# Changing a minibinder against a Mut7-C domain protein, step by step

The target is the Ubiquitin Mut7-C domain-containing protein from Candidatus Rokubacteria bacterium.

Target sequence: MERSGEAGGHPSRRSLADRRGAALRRGRRRVRRSLIVEVRLFATFTSYLPPRDRATGATALDVPAGATVDDVAVRLGIPEAMARVALVNGEDAGPERHLSAGDVVTLFPPLMGGV

Starting binder: EEEEYFKKLIKKFEEYLKSDSKDVRRDAEDYVNYLKVIENRAKRLKDEELKKEFFKGLKKWSKEADERIKELIKKQ

A model of the two together, with the target as the first chain:
């Protein structure tokens, strides 16, 4: 029974639901804060993107605040056991690197066992 | 020789940063950054056989990356 979603306030139903006091998206997204990050996948990894994004190799993801590089891979369905090289904003990054709004995450399959 | 090979690869993809296509420039930037990262990681390889396999994989990667950029260019 978690409803809420509307962090940005209330649906356009302002006139009908204008009884603020109570409304703060009950319990719902208490972690309401989310981040938009860009994800770019190379080579065989592009098949994990939504179909419409495969040609460009990139997609925007809405992830919870505190999300890590690994959480991005999980969201895209990349198997946990599948090795990868990750960059965040062009820099070498580990799977537990935490992300900030506007970060660019780029994932490559490894050349040789994680290199 | 290994350092020279990385320098040549990076320069090759850096030329694509001059493209009028934002998709080409984006991919080229990603590839240059990737090459710098794996060059750094490769410095820790001490086994000659592992180095050999690594550079074989790098050659394959560079061919695939170049082909992808050329595909993007043809779509312009």
């Amino acid at each position: 029974m978690e409803r809420s979603g509307e962090a940005g306030g209330h649906p356009s139903r302002r006139s009908l639901a204008d009884r603020r006091g109570a409304a703060l998206r009950r319990g719902r997204r208490r972690v309401r804060r989310s981040l938009i990050v860009e994800v770019r996948l190379f080579a065989t990894f592009t098949s994990y993107l939504p179909p419409r994004d495969r040609a460009t190799g990139a997609t925007a993801l809405d992830v919870p605040a505190g999300a890590t590089v690994d959480d991005v891979a999980v969201r895209l369905g990349i198997p946990e056991a599948m090795a990868r090289v990750a960059l965040v904003n062009g820099e070498d990054a580990g799977p537990e690197r935490h992300l900030s709004a506007g970060d660019v995450v780029t994932l490559f399959p490894p050349l040789m066992g994680g290199v | 020789e290994e350092e020279e090979y990385f320098k040549k690869l990076i320069k090759k993809f850096e030329e694509y940063l001059k493209s009028d296509s934002k998709d080409v420039r984006r991919d080229a930037e990603d590839y240059v950054n990737y090459l710098k990262v794996i060059e750094n990681r490769a410095k820790r390889l001490k086994d000659e056989e592992l180095k050999k396999e690594f550079f074989k994989g790098l050659k394959k990667w560079s061919k695939e990356a170049d082909e992808r950029i050329k595909e993007l260019i043809k779509k312009q």

All structures and binding outcomes here are computed predictions, with no experiment behind them.

## Step 1: R41Y+L45V

Each step modifies the parent, the best design so far, initially the starting binder. Its R41 forms a salt bridge with target D92 and rests against target V115, which binder L45 only grazes.

The variant is predicted to bind about as well as the parent, which is kept. Neither new residue holds a steady contact, but binder D30 and N33 gain hydrogen bonds to target T106 and G90. The salt bridge seems dispensable, or compensated for.

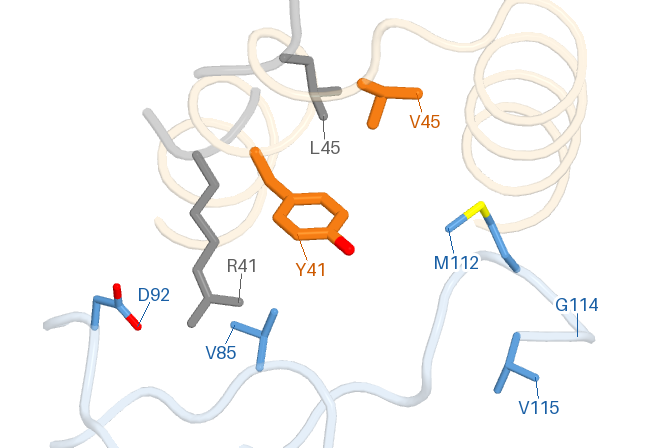
R41Y+L45V, with old side chains gray, new ones orange, and target V85, D92, M112, G114 and V115 blue. Throughout, dashed lines are the polar contacts of just the one model drawn; the description keeps to bonds found in a majority of the models.

## Step 2: R26I+F54L

Binder R26 lies against the like-charged target R40 and hydrogen-bonds to the target's T56 backbone. Binder F54 touches target L111 and V115.

In this binder, R26I+F54L sharply reduces predicted binding. No reliable pose emerges, so contacts cannot explain the loss.

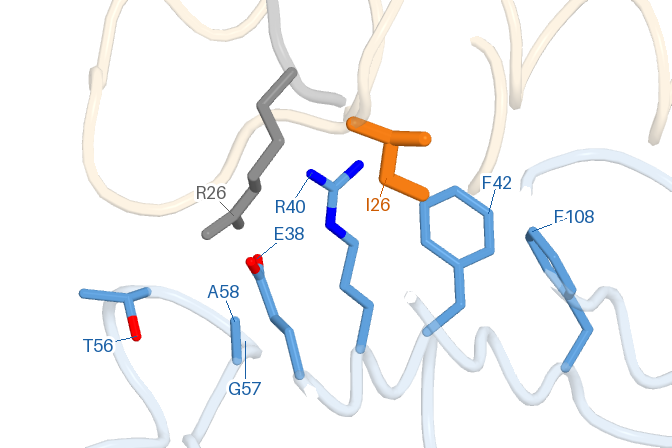
R26I near target E38, R40 and T56.

## Step 3: Y34S+L58I

Binder Y34 covers target V85 and F108, while binder L58 meets target L111.

One would expect this variant to bind far more weakly than the parent. Its placement is uncertain. Removing a ring from a hydrophobic patch is a plausible cause, though L58I may contribute.

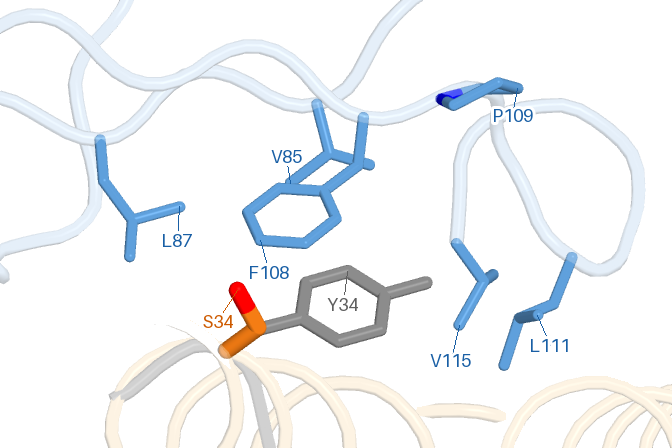
Y34S laid onto the parent's pose, near target V85, L87 and F108.

## Step 4: V37Y+L50W+F54Y

Binder V37 touches target L87 and D92, binder L50 has no steady partner, and binder F54 meets target L111 and V115.

In silico, these changes should greatly lower affinity. Y37 now meets target V85 and D92, W50 and Y54 reach target M112, and binder R41 loses its salt bridge. The added bulk may disturb the fit despite making new contacts.

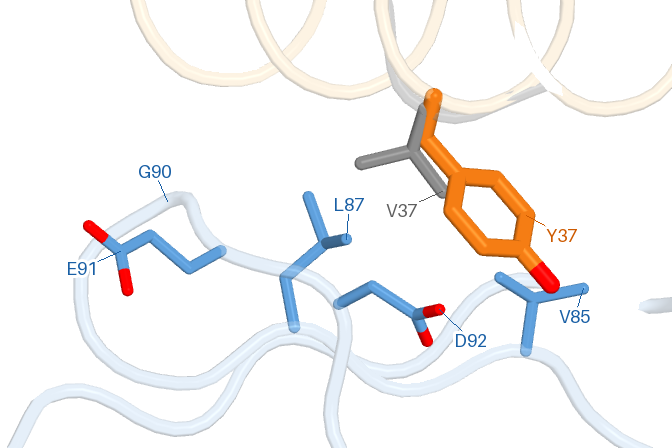
V37Y beside target V85, L87 and D92.

## Step 5: Y34E+R41H+G57V

Binder Y34 lies on target V85 and F108, binder R41 pairs with target D92, and binder G57 skims target L111.

In this variant, the modelled bond with the target is much weaker than in the parent. The binder docks differently, with none of the new residues in steady contact. A charged glutamate probably suits the hydrophobic patch poorly, although its effect is not isolated.

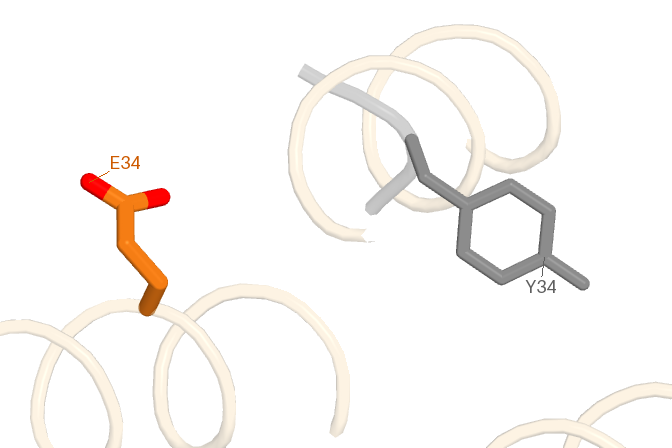
Y34E, with the parent laid onto the new pose and no target residue close enough to draw.

## Step 6: E3L+A42V

Neither E3, in the binder's first helix, nor A42, in its second, steadily touches the target.

The variant is expected to bind less tightly than the parent. The new residues make no steady contact either, leaving the loss unexplained.

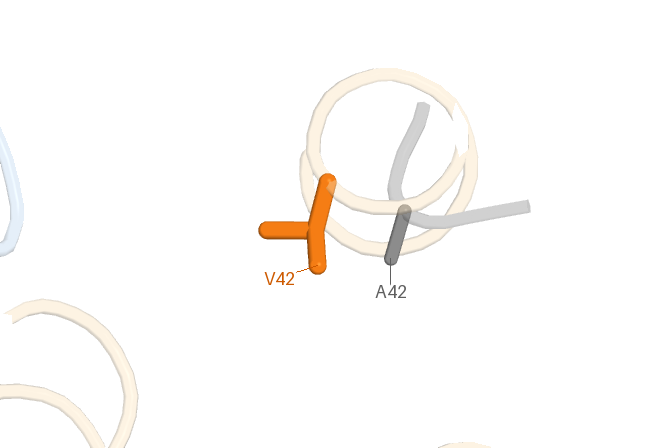
A42V, with no target residue near enough to show.

## Step 7: Y31M+Y34G+A65G

Binder Y31 and A65 sit against target F42, and both tyrosines touch target F108.

Here the changes reduce predicted binding. The pose shifts: M31 keeps only target F42, G34 brushes the surface, and G65 loses contact. Lost packing and glycine's tendency to loosen helices are likely causes, perhaps softened by a new salt bridge from binder R26 to target E38.

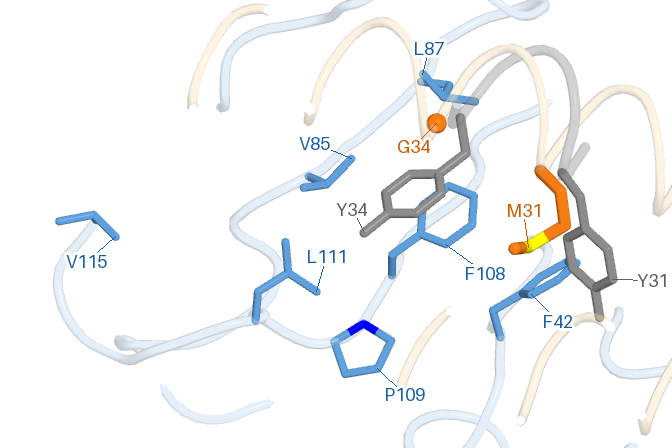
Y31M+Y34G near target F42, V85, L87 and F108.

## Step 8: N33I+R68F

Binder N33 rests on target G90, while binder R68 lightly touches target A55, T56 and G57.

One would expect much weaker binding than with the parent. I33 keeps target G90 and adds L87, whereas F68 merely grazes target T46. Both sites may prefer side chains able to hydrogen-bond, but the contacts do not explain so large a drop.

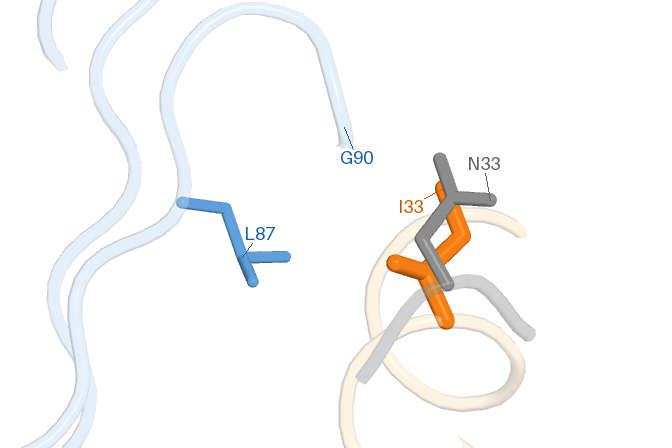
N33I beside target L87 and G90.

## Step 9: R26I+Y31H+A65D

Binder R26 contacts target R40 and T56, binder Y31 spans target F42 and F108, and binder A65 adjoins the same F42.

In silico, affinity should fall steeply. I26 scarcely reaches target R40, H31 loses target F108, and D65 has no steady partner. A smaller ring and a charge beside this aromatic surface could both be costly.

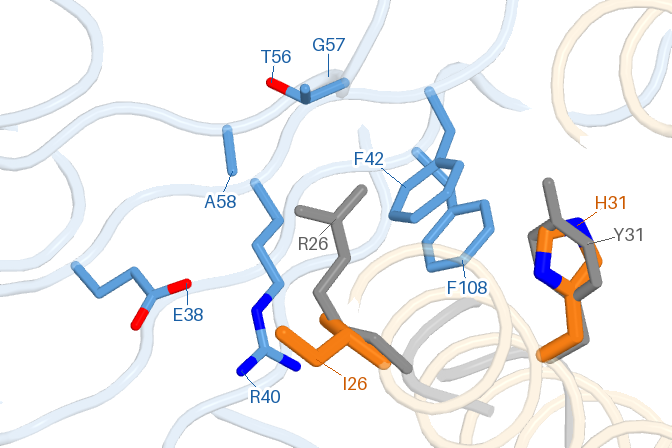
R26I+Y31H near target R40, F42, T56 and F108.

## Step 10: N33S+V37A

Binder N33 meets target G90, and binder V37, a helical turn away, meets target L87 and D92.

The variant's computed hold on the target is weaker than the parent's. Target G90 and D92 stay in contact, but A37 misses target L87. The shorter side chains probably fill this edge less well.

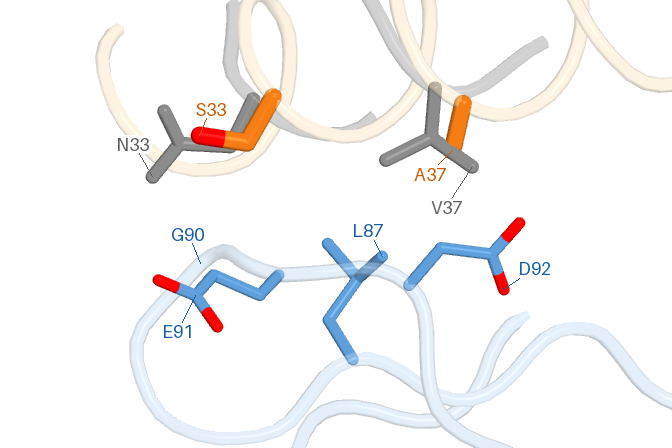
N33S+V37A beside target L87, G90 and D92.

## Step 11: R26N+W61L+K70Q

Binder R26 faces target R40, binder W61 lies across target F42 and L111, and binder K70 has no steady contact.

The variant is predicted to bind about as well as the parent, and is not carried forward. N26 still touches target R40 but loses the hydrogen bond to target T56, and L61 retains only target L111. Relief from charge repulsion may offset those losses.

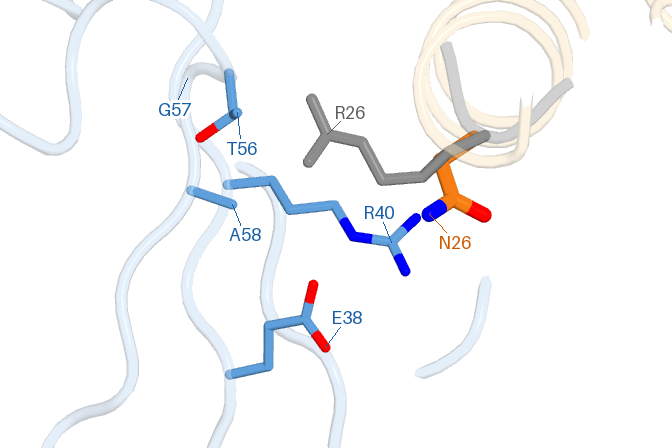
R26N near target E38, R40 and T56.

## Step 12: R26M+A65Y

Binder R26 contacts target R40 and T56, and the small binder A65 sits against target F42.

In this binder, R26M+A65Y reduces modelled binding. M26 and Y65 still meet target R40 and F42, respectively, but the pose shifts and binder Y31 loses that phenylalanine. Tyrosine may be too large for position 65.

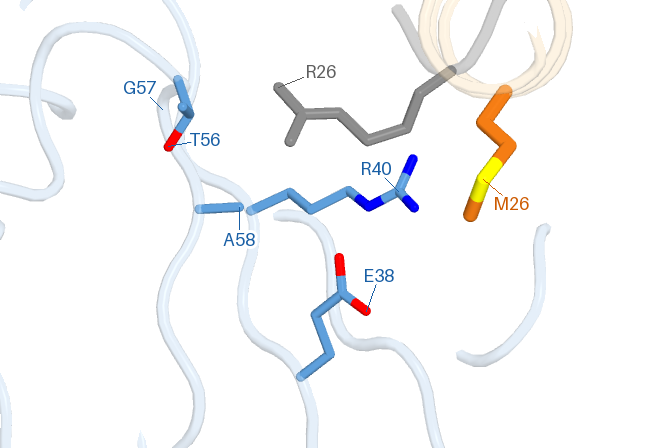
R26M near target E38, R40 and T56.

## Step 13: V37R+R41L+L50D

Binder V37 and R41 both contact target D92, the latter through a salt bridge. Binder L50 has no steady partner.

One would expect this variant to bind far more weakly than the parent. R37 takes over the salt bridge, binder L41 disengages, D50 meets target M112, and binder F54 loses target V115. Trading hydrophobic side chains for charges at 37 and 50 may cost more than the relocated bridge returns.

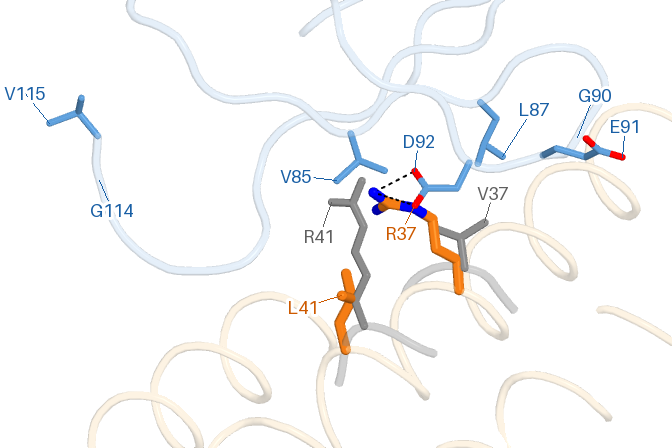
V37R+R41L near target L87, D92 and V115.

## Step 14: I38M+K75L

Binder I38, in the second helix, only brushes target L111 and V115. Binder K75, near the chain's end, makes no steady contact.

In silico, I38M+K75L should raise affinity, and the variant becomes the parent. M38 settles against target V85 and L111, and binder W61 gains target F108. Since L75 has no steady partner, flexible methionine reaching into the hydrophobic patch is the likelier explanation, though neither change is tested alone.

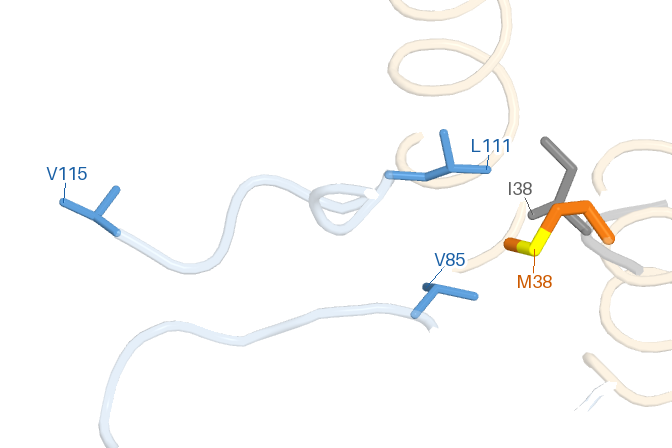
I38M beside target V85, L111 and V115.

## Step 15: Y31M+R68Q

Binder Y31 covers target F42 and F108. In the new parent, R68 hydrogen-bonds to the target's A55 backbone.

In this variant, the predicted bond with the target is much weaker than in the parent. M31 retains both partners, and Q68 bonds to the target's A43 backbone instead. The contacts show no obvious defect, but methionine may be a poor substitute for a ring against two phenylalanines.

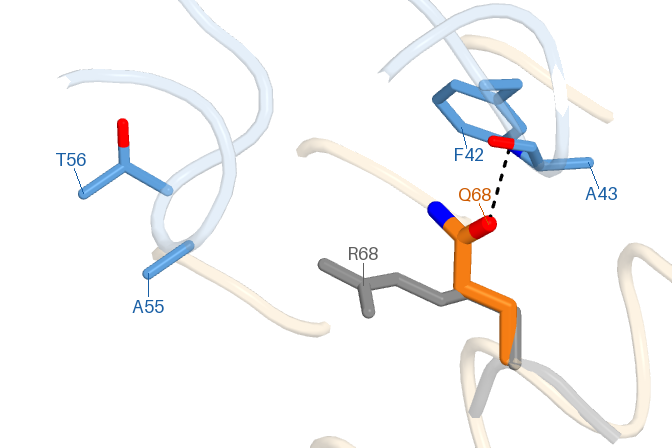
R68Q near target F42, A43, A55 and T56.

## Step 16: R26D+W61L+R68Q

Binder R26 still faces the positive target R40. Binder W61 touches target F42, F108 and L111, and binder R68 bonds to target A55.

The variant is predicted to bind far more tightly than the parent, and replaces it. D26 forms a salt bridge with target R40, L61 fits against target P109 and L111, and Q68 hydrogen-bonds to the backbone of target L41 and A43. Binder D27, D30 and Q68 also close in on target F42.

Turning repulsion into attraction probably helps, although the credit cannot be divided. W61L and R68Q each appear earlier without a gain, so their value may depend on the accompanying changes.

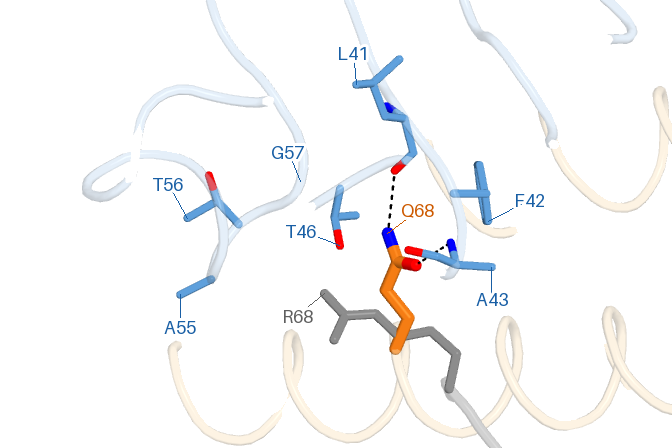
R68Q near target L41, F42, A43 and A55.

## Step 17: D30W+E53L

Binder D30 forms a salt bridge with target R40, hydrogen-bonds to target T106 and touches target F42. Binder E53 just reaches target M112.

In this binder, D30W+E53L severely reduces predicted binding. No dependable pose is found. Bulky, uncharged tryptophan presumably cannot replace aspartate's polar network, though E53L may also matter.

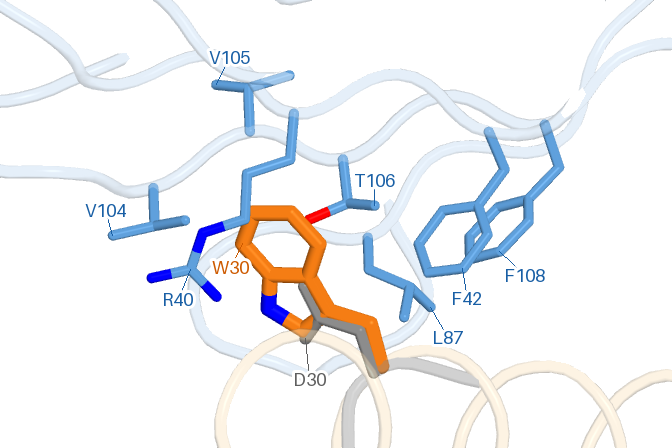
D30W laid onto the parent's pose, near target R40, F42 and T106.

## Step 18: L50F+Q68M

Binder L50 grazes target M112, while binder Q68 bonds to the target backbone on either side of F42.

One would expect far weaker binding than with the parent. F50 has no steady contact, and M68 still touches target F42 but loses the hydrogen bonds. This suggests that glutamine's amide matters more than its length.

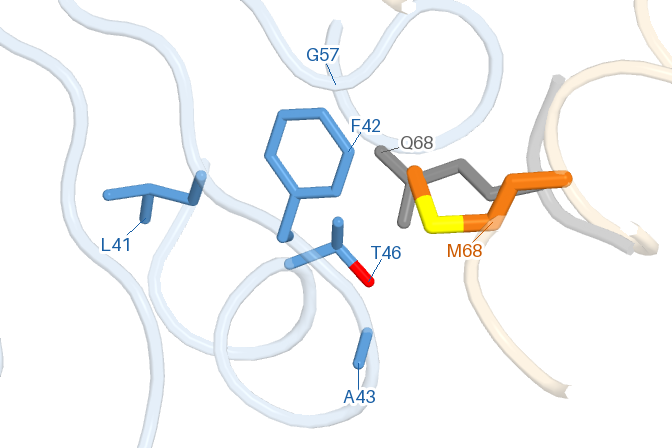
Q68M beside target L41, F42 and A43.

## The resulting design

The best design comes from step 16 and carries R26D+I38M+W61L+R68Q+K75L. It is predicted to bind far more tightly than the starting binder, with a confidently modelled interface.

Final binder: EEEEYFKKLIKKFEEYLKSDSKDVRDDAEDYVNYLKVMENRAKRLKDEELKKEFFKGLKKLSKEADEQIKELIKLQ

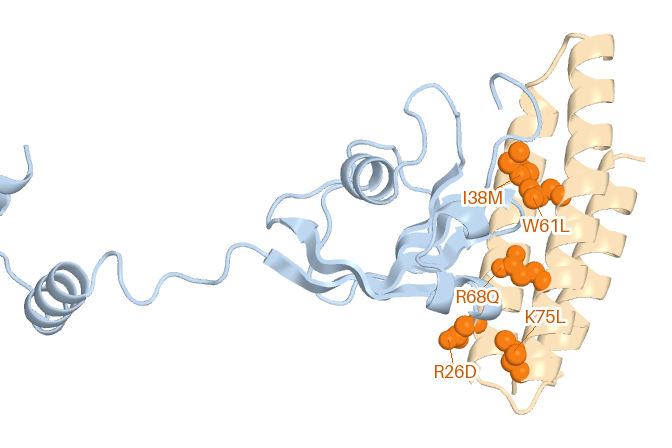
The final complex, with the target pale blue, the binder pale orange and the changed side chains as orange spheres.

## What this target wants from a binder

The predictions favor a hydrophobic center presented by the binder's second and third helices. Aromatic Y31 and Y34 cover target F42, V85 and F108, while binder M38, F54, L58 and L61 surround target L111. Alanine suits binder position 65, close against target F42.

Around that center, they favor matched polar groups: aspartates at binder positions 26 and 30 facing target R40, asparagine at 33 for the target's G90 backbone, and glutamine at 68 for the backbone of target L41 and A43. The salt bridge to target D92 appears optional.

Because changes always come in groups, these preferences are inferences. Still, the predictions argue against shrinking the binder's central tyrosines, replacing its compact V37, adding bulk or charge at 50 or 65, and putting hydrophobic side chains at 26, 30, 33 or 68.